# Substitutions in a minibinder against an AbiEii/AbiGii toxin family protein

A methionine in a surface loop was the most distinctive residue of the site, lying near a helical stretch with a tryptophan, glycines and a glutamate. The target was a bacterial nucleotidyl transferase of the AbiEii/AbiGii toxin family, possibly just one domain of it, and the binder was a 74-residue helical miniprotein. All structures and effects came from computational prediction, not measurement.

Target sequence: MTDTQRSPNRDRLLRTARLLRPLIGELVFVGGQVAELLVTDPAAVRVRPTDDVDVVVPVTTRTAYHAFQQRLMALGFTPDHRAGAPVCRMRTADDLILDVMPLDEAILGVSNRWYPYAFSSAATLTLEPGLDVRIASAAAFLAMKWEAFASRGAADPMSSHDLEDLIAVVAGRAGIVADVHAAPEEIRHFIRKQTAAFLAAEWAPGILEGNLPDARRVPGLVDAVFRRFQQLATLD

Starting binder: SAELREYLRQFFARQKELERRKEDGDDDVDDDEVRELLRELEEVIREMARNLPDKEKFIEMLRKRYEELKRMFR

A model of the two together, with the target as the first chain:
Amino acid sequence: MTDTQRSPNRDRLLRTARLLRPLIGELVFVGGQVAELLVTDPAAVRVRPTDDVDVVVPVTTRTAYHAFQQRLMALGFTPDHRAGAPVCRMRTADDLILDVMPLDEAILGVSNRWYPYAFSSAATLTLEPGLDVRIASAAAFLAMKWEAFASRGAADPMSSHDLEDLIAVVAGRAGIVADVHAAPEEIRHFIRKQTAAFLAAEWAPGILEGNLPDARRVPGLVDAVFRRFQQLATLD
Amino acid sequence: SAELREYLRQFFARQKELERRKEDGDDDVDDDEVRELLRELEEVIREMARNLPDKEKFIEMLRKRYEELKRMFR
Repeated sequence: MTDTQRSPNRDRLLRTARLLRPLIGELVFVGGQVAELLVTDPAAVRVRPTDDVDVVVPVTTRTAYHAFQQRLMALGFTPDHRAGAPVCRMRTADDLILDVMPLDEAILGVSNRWYPYAFSSAATLTLEPGLDVRIASAAAFLAMKWEAFASRGAADPMSSHDLEDLIAVVAGRAGIVADVHAAPEEIRHFIRKQTAAFLAAEWAPGILEGNLPDARRVPGLVDAVFRRFQQLATLD
Repeated sequence: SAELREYLRQFFARQKELERRKEDGDDDVDDDEVRELLRELEEVIREMARNLPDKEKFIEMLRKRYEELKRMFR
């Protein structure tokens, strides 16, 4: 097996998943590093670099969350006490960053309303022989990114990594409209409304096209990506 | 507007290229390339302010973002 197709994002994910092997069945990978795994046409997009790996875990109490952290500490992760670090963040000595999200906001005061759906609808992916991981489905990924954009990015869309990541998946995954269409009604409705609101914004076409430098080099692809957004905005 | 769309496209495309430089780390990557990209971002803002003065909200958003990028990549 050659490493010629691995990116820095994928390499970081693989290193993290190897360390997590004893716990791998208890978590689902979410967040920006999953975007590259959901891309089916790598010529259309290059996913932005990210330094961290995000997981959701199905713990129900603060005591259970701290117990999970202790299990992570046995694997070489330590809580990140640096100034400005999120409360969910853990690090290894060799620069891996792991953000551990509980499903319930009450535990850490942070949440994404779609974390339970991401956990229950996770897809299995083989990262290497003998290492299967669960990742957010394409519909869950989009829902989580729209939720994050609505809560923290909409006031400043020029600097939203959530918007950048969701654009990358829509541009790099030709099946994205079908994936969302097959999702439960609550997910489709949410994605439809968020996509419609985005497309109504005066700034949206410029930011959308500006996120697509690779797609601009492929004839017809930018127009196809705009059509995918239009279709997502009108799903019944 | 087509003019607003093109200025925003230009700005965000250069921002993405700067982010690709971050992927290479903080090593001896050509600092002149980073400075040139930052200069180009500033020029997009100046041209937009000159040609679309009624878009003050977007111009101010780009200026704020440009200052953040300067801090990150200088």

Substitutions always refer to the binder. Each step was made on, and compared with, the parent sequence, meaning the best design up to that point.

## 1. L8->N/R65->L

L8, in the binder's first helix, packed against target W203 and G206, while R65, in the third, grazed target M158 and S159. Computed binding went down sharply, and no reliable pose emerged. Asparagine may have suited the nonpolar patch poorly, though the loss of R65 could also have contributed.

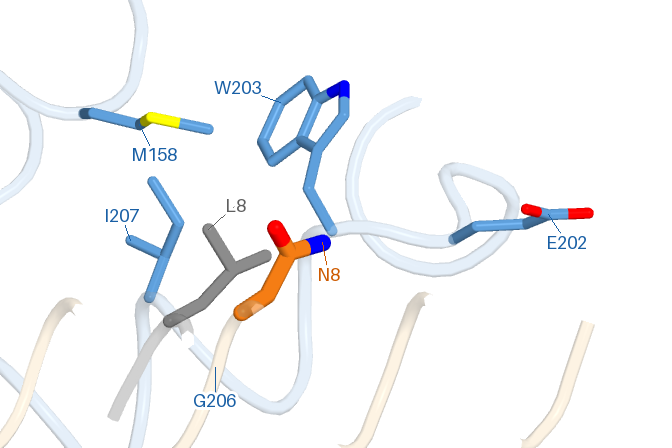
L8->N near target W203 and G206, with the old side chain gray, the new one orange and target residues blue. Only one of the repeated predictions is pictured each time, with dashes for its possible hydrogen bonds; the text goes by what most predictions agree on, which may be fewer bonds.

## 2. R5->Y/R9->T/R20->Y/R65->Q

In the first helix, R5 formed a salt bridge with target E209, R9 lay against target E209, G210 and R216, and R20 paired with target D214 near R46. R65 was marginal. Replacing these arginines was predicted to be very harmful. The binder could not be placed with confidence, perhaps because both salt bridges were gone.

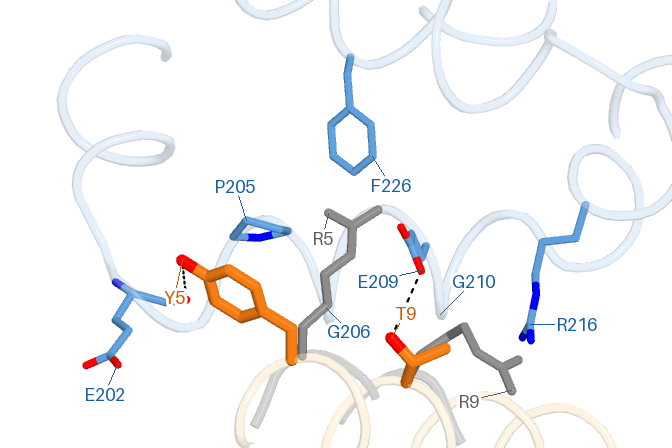
R9->T and R5->Y beside target E209, G210 and R216.

## 3. L4->S/R5->H/Q15->I/E68->R

L4 rested on target E202, R5 paired with target E209, and Q15 hydrogen-bonded to the backbone of target M158. E68, in the third helix, brushed target S159. The modelled interface deteriorated severely, leaving no dependable pose. Isoleucine cannot make glutamine's side-chain hydrogen bond, and histidine is short and mostly neutral, so several losses may have added up.

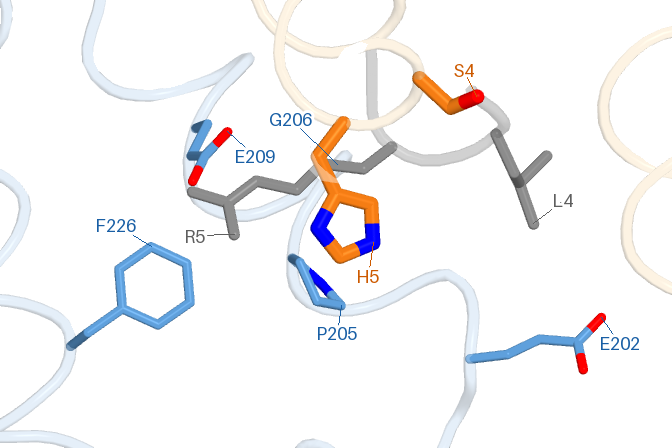
R5->H and L4->S near target E202, P205 and E209.

## 4. R9->Q/R20->Q

Both arginines sat near like charges, R9 by target R216 and R20 by target R46, although R20 also bridged to target D214. The pair of substitutions was expected to reduce affinity. Q9 kept its packing on target E209, G210 and R216, and Q20 touched target P49. Relief from repulsion apparently did not repay the lost salt bridge and positive charge.

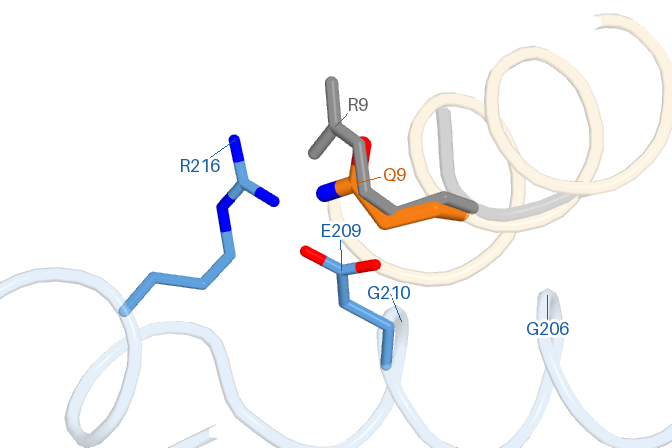
R9->Q among target G206, E209, G210 and R216.

## 5. L4->M/R5->Q/F11->S/F58->Y

L4 contacted target E202, R5 target E209, and F11 target M158, while F58 in the third helix packed on target E202 and W203. This set was predicted to diminish binding greatly. With no trustworthy pose, the cause stayed uncertain, but losing the charge at 5 and the ring at 11 were plausible contributors.

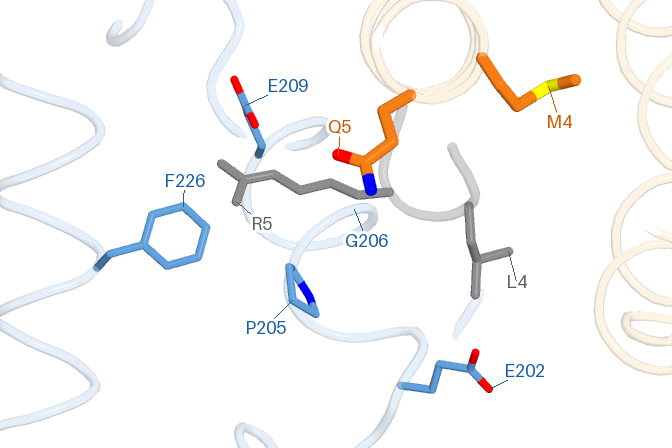
R5->Q and L4->M, overlaid on the parent pose, near target E202 and E209.

## 6. K16->R/E23->R

Farther along the first helix, K16 formed a salt bridge with target E164 and packed on target N211 and P213, and E23 touched target P49. Computed binding went up, and the variant became the parent sequence. R16 kept the bridge and added a hydrogen bond to the backbone of target S160. R23 stayed on target P49, while binder M61 lost touch with target P157. Arginine's extra hydrogen-bond donors may have helped, as may the added positive charge at 23.

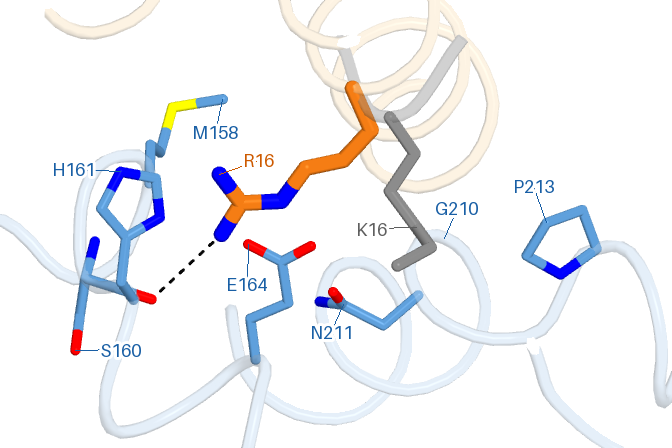
K16->R near target S160, E164 and N211.

## 7. R5->K/L8->F/R23->N/R65->M

R5 packed on target P205 and F226 and paired with target E209. L8 lay on target W203 and G206, R23 on target P49, and R65 on target S159. The modelled interface deteriorated badly, and the pose became unreliable. Retaining a positive charge at 5 was not enough here, but no single substitution could be blamed.

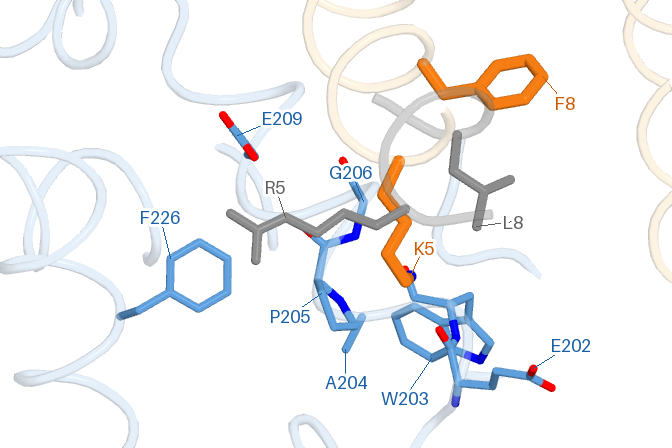
R5->K and L8->F, overlaid on the parent pose, near target W203, G206 and E209.

## 8. F12->H/R65->M

F12, midway along the first helix, packed among target M158, I207, G210 and N211, and R65 touched target S159. The change was expected to reduce affinity drastically. No credible pose remained. The smaller, more polar histidine ring may have filled this largely nonpolar hollow poorly, though its effect was not separated from that of M65.

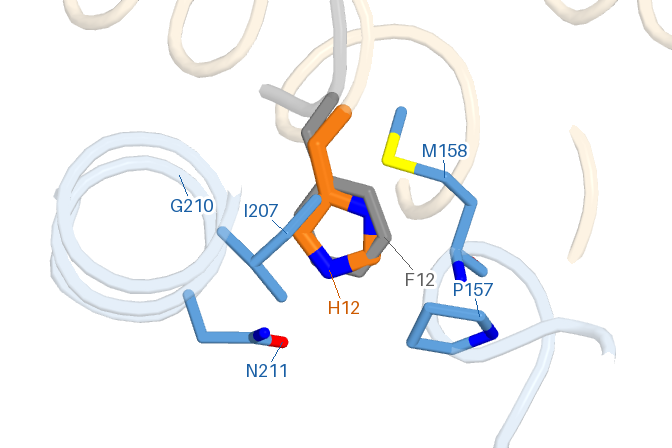
F12->H among target M158, I207, G210 and N211.

## 9. F12->Y/R20->Y

F12 occupied the same hollow beside target M158 and N211, and R20 sat near the like charge of target R46. These substitutions were predicted to be helpful, and both were carried forward. Y12 preserved the ring's packing and added a hydrogen bond to target N211. Y20 packed on target R46, R48 and P49 and hydrogen-bonded to target E164, while binder R23 gained a salt bridge with target D51. Tyrosine probably suited both places by combining a broad face with a polar tip, though the credit could not be divided.

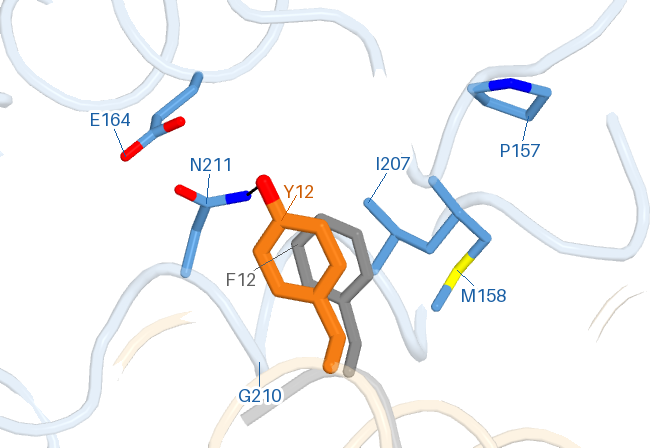
F12->Y beside target M158, I207 and N211.

## 10. L8->T/R9->K/R16->E/D24->T

L8 lay on target W203 and G206, R9 ran along target G206, E209, G210 and R216, and R16 paired with target E164. D24, also in the first helix, had no steady partner. Computed binding went down steeply, without a reliable pose. Glutamate at 16 would have faced its former acidic partner, and threonine at 8 offered less nonpolar surface; either could have hurt.

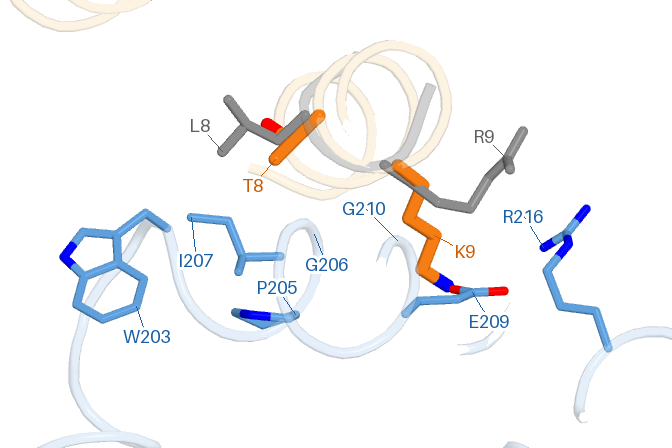
R9->K and L8->T, overlaid on the parent pose, near target W203, E209 and R216.

## 11. R5->L/R65->F

R5 bridged to target E209 and packed on target P205, G206 and F226, whereas R65 only skimmed target M158 and S159. The swap was predicted to be strongly harmful. The binder shifted, putting L5 on target E202 and W203 and F65 on target M158. Binder L4, L8 and R9 lost contacts while Y12 and R16 gained some. The new hydrophobic packing seemingly could not replace the salt bridge.

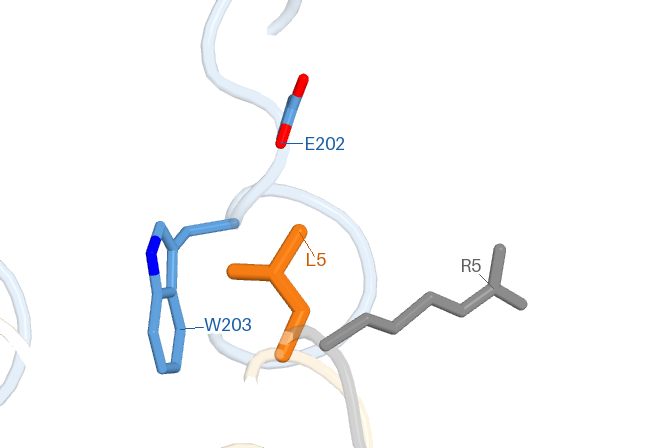
R5->L near target E202 and W203, with the old binder overlaid on the new pose.

## 12. L8->F/A13->L/K64->R/E68->K

L8 packed on target W203 and G206, and its helix neighbour A13 scarcely reached target G210. K64 and E68, in the third helix, had no steady contacts. The combination was predicted to boost binding and became the parent sequence.

In a shifted pose, F8 packed among target M158, W203 and I207, and L13 lay on target E209. Binder R9 took over the salt bridge to target E209 from R5, which moved onto target E202 as L4 left it. Binder S1 gained a backbone hydrogen bond to that same glutamate. R64 and K68 made no steady contact. Better filling of the nonpolar patch was a likely reason, although F8 had also appeared in step 7, so its value seemed to depend on the accompanying residues.

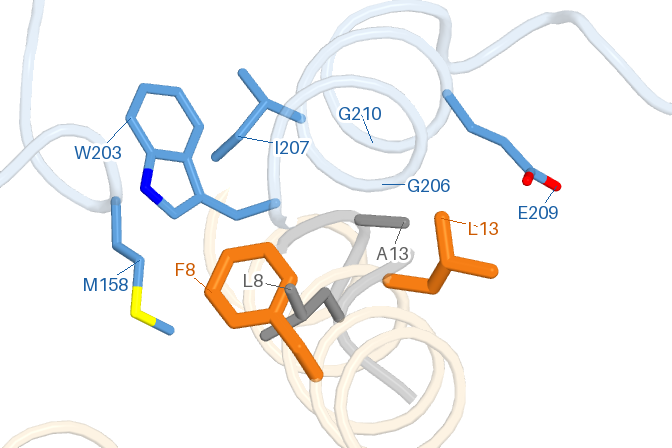
L8->F and A13->L near target M158, W203, I207 and E209.

## 13. R5->K/L13->I/R16->I/D24->R

R5 rested on target E202 and L13 on target E209. R16 paired with target E164 and hydrogen-bonded to target N211 and the G210 backbone, while D24 now bridged to target R46. The modelled interface deteriorated heavily, and no pose was convincing. Isoleucine could make none of R16's polar bonds, and R24 would have faced a like charge, both plausible causes.

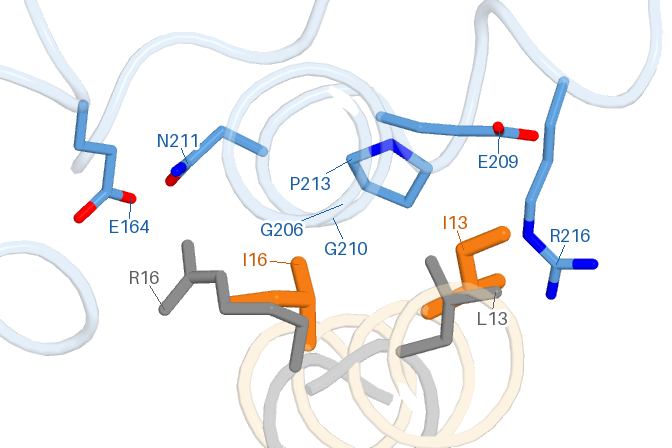
R16->I and L13->I near target E164, E209, G210 and N211.

## 14. S1->E/L13->R

S1, at the binder's N-terminus, made a backbone hydrogen bond to target E202, and L13 packed on target E209. These substitutions were expected to reduce affinity substantially. E1 held no steady contact, and R13 ended up near target R216, although binder F8 gained contact with target G206. Charge repulsion at either new residue may have been responsible.

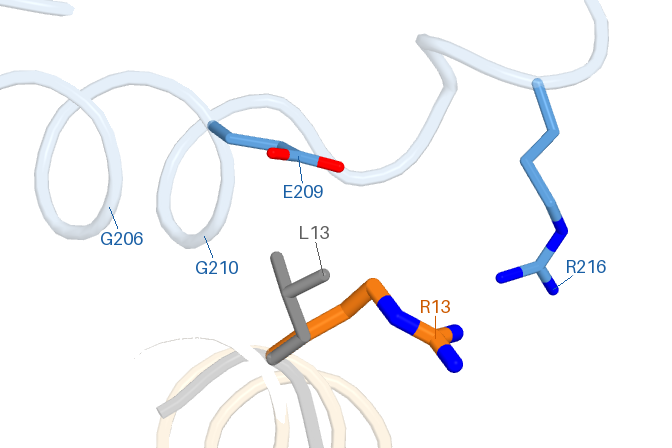
L13->R near target E209 and R216.

## 15. F11->N/R65->F

F11 and R65 both packed on target M158, and R65 now also bridged to target D156 and hydrogen-bonded to target S159. Computed binding went far down. N11 had no steady contact and F65 barely reached the methionine. Contacts from binder S1, F8 and Q15 were also lost, despite a new salt bridge from binder E17 to target R216. The grip on the methionine loop had probably loosened.

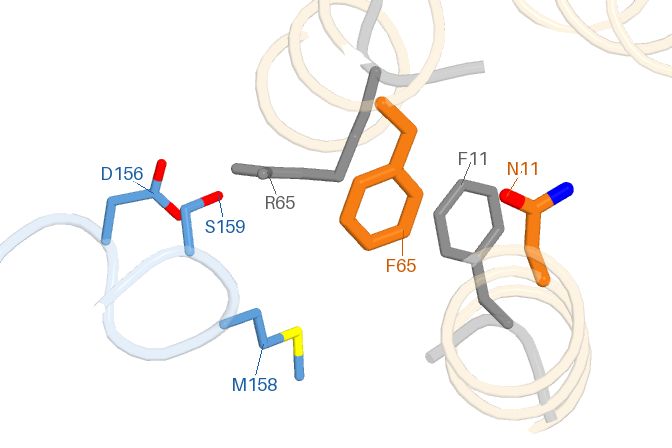
R65->F and F11->N around target D156, M158 and S159.

## 16. R9->M/R65->H

R9 packed on target G206 and paired with target E209, while R65 held target D156, M158 and S159. The pair was predicted to diminish binding severely. M9 packed on target M158, W203 and G206, and H65 kept only the methionine contact. Binder R5 reached target W203, but S1, F8 and F11 lost contacts. Nonpolar packing again appeared to be a poor trade for salt bridges.

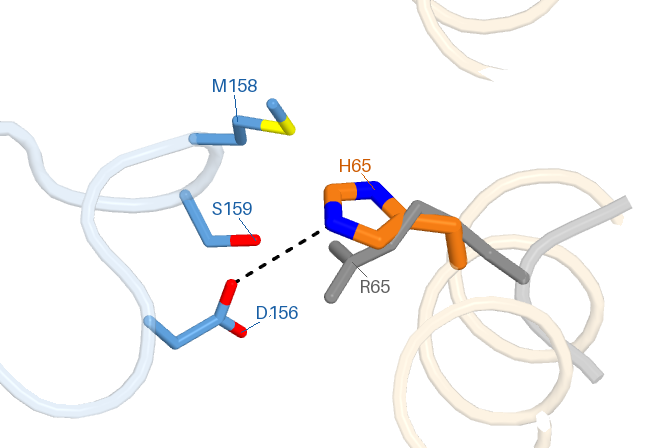
R65->H beside target D156, M158 and S159.

## 17. L4->W/N51->K

L4 only grazed target E202, and N51, in the binder's second helix, had no steady contact. The change was predicted to be harmless but brought no clear gain, so the parent sequence stayed. W4 packed on target E202 and W203, K51 found no partner, and binder M61 left target M158. The gain and loss may have cancelled.

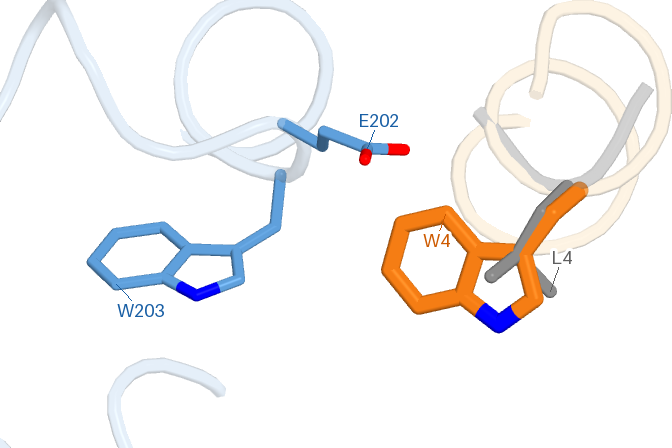
L4->W near target E202 and W203.

## The resulting design and the target's preferences

The best design came from step 12 and carried L8->F/F12->Y/A13->L/K16->R/R20->Y/E23->R/K64->R/E68->K. Its interface was confidently modelled, and its computed binding was far above that of the start.

Final binder: SAELREYFRQFYLRQRELEYRKRDGDDDVDDDEVRELLRELEEVIREMARNLPDKEKFIEMLRRRYEKLKRMFR

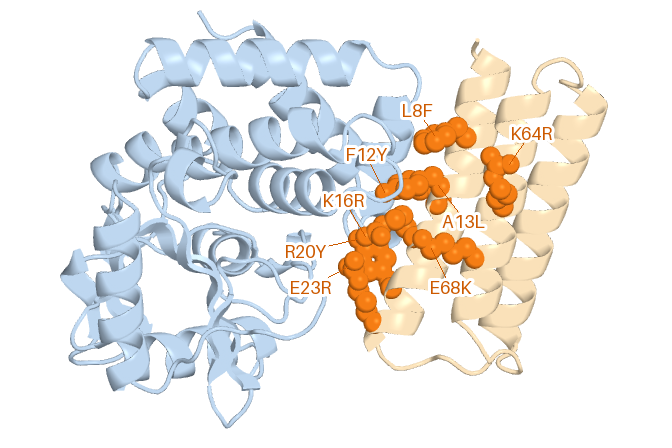
The final complex, with the target pale blue, the binder pale orange and side chains that differ from the start as orange spheres.

Substitutions were always made in groups, so preferences at single positions remained inferences. The predictions favored aromatic binder residues around target M158: F8 reaching target W203 and I207, F11 on the methionine, and Y12 adding a hydrogen bond to target N211. Binder Q15 bonded to the methionine's backbone, and uncharged L13 and Y20 packed on target E209 and, in the final pose, P213.

Around this core, the predictions favored arginines facing target acids: binder R9 at E209, R16 and R23 at E164, and R65 at D156. Binder D24 complemented target R46. Every variant that replaced binder R5, R9, R16 or R65 had lower computed binding, even with lysine at 5 or 9. The predictions also disfavored small polar residues at 8 and 11, histidine at 12, and new like charges, such as arginine at 13 beside target R216.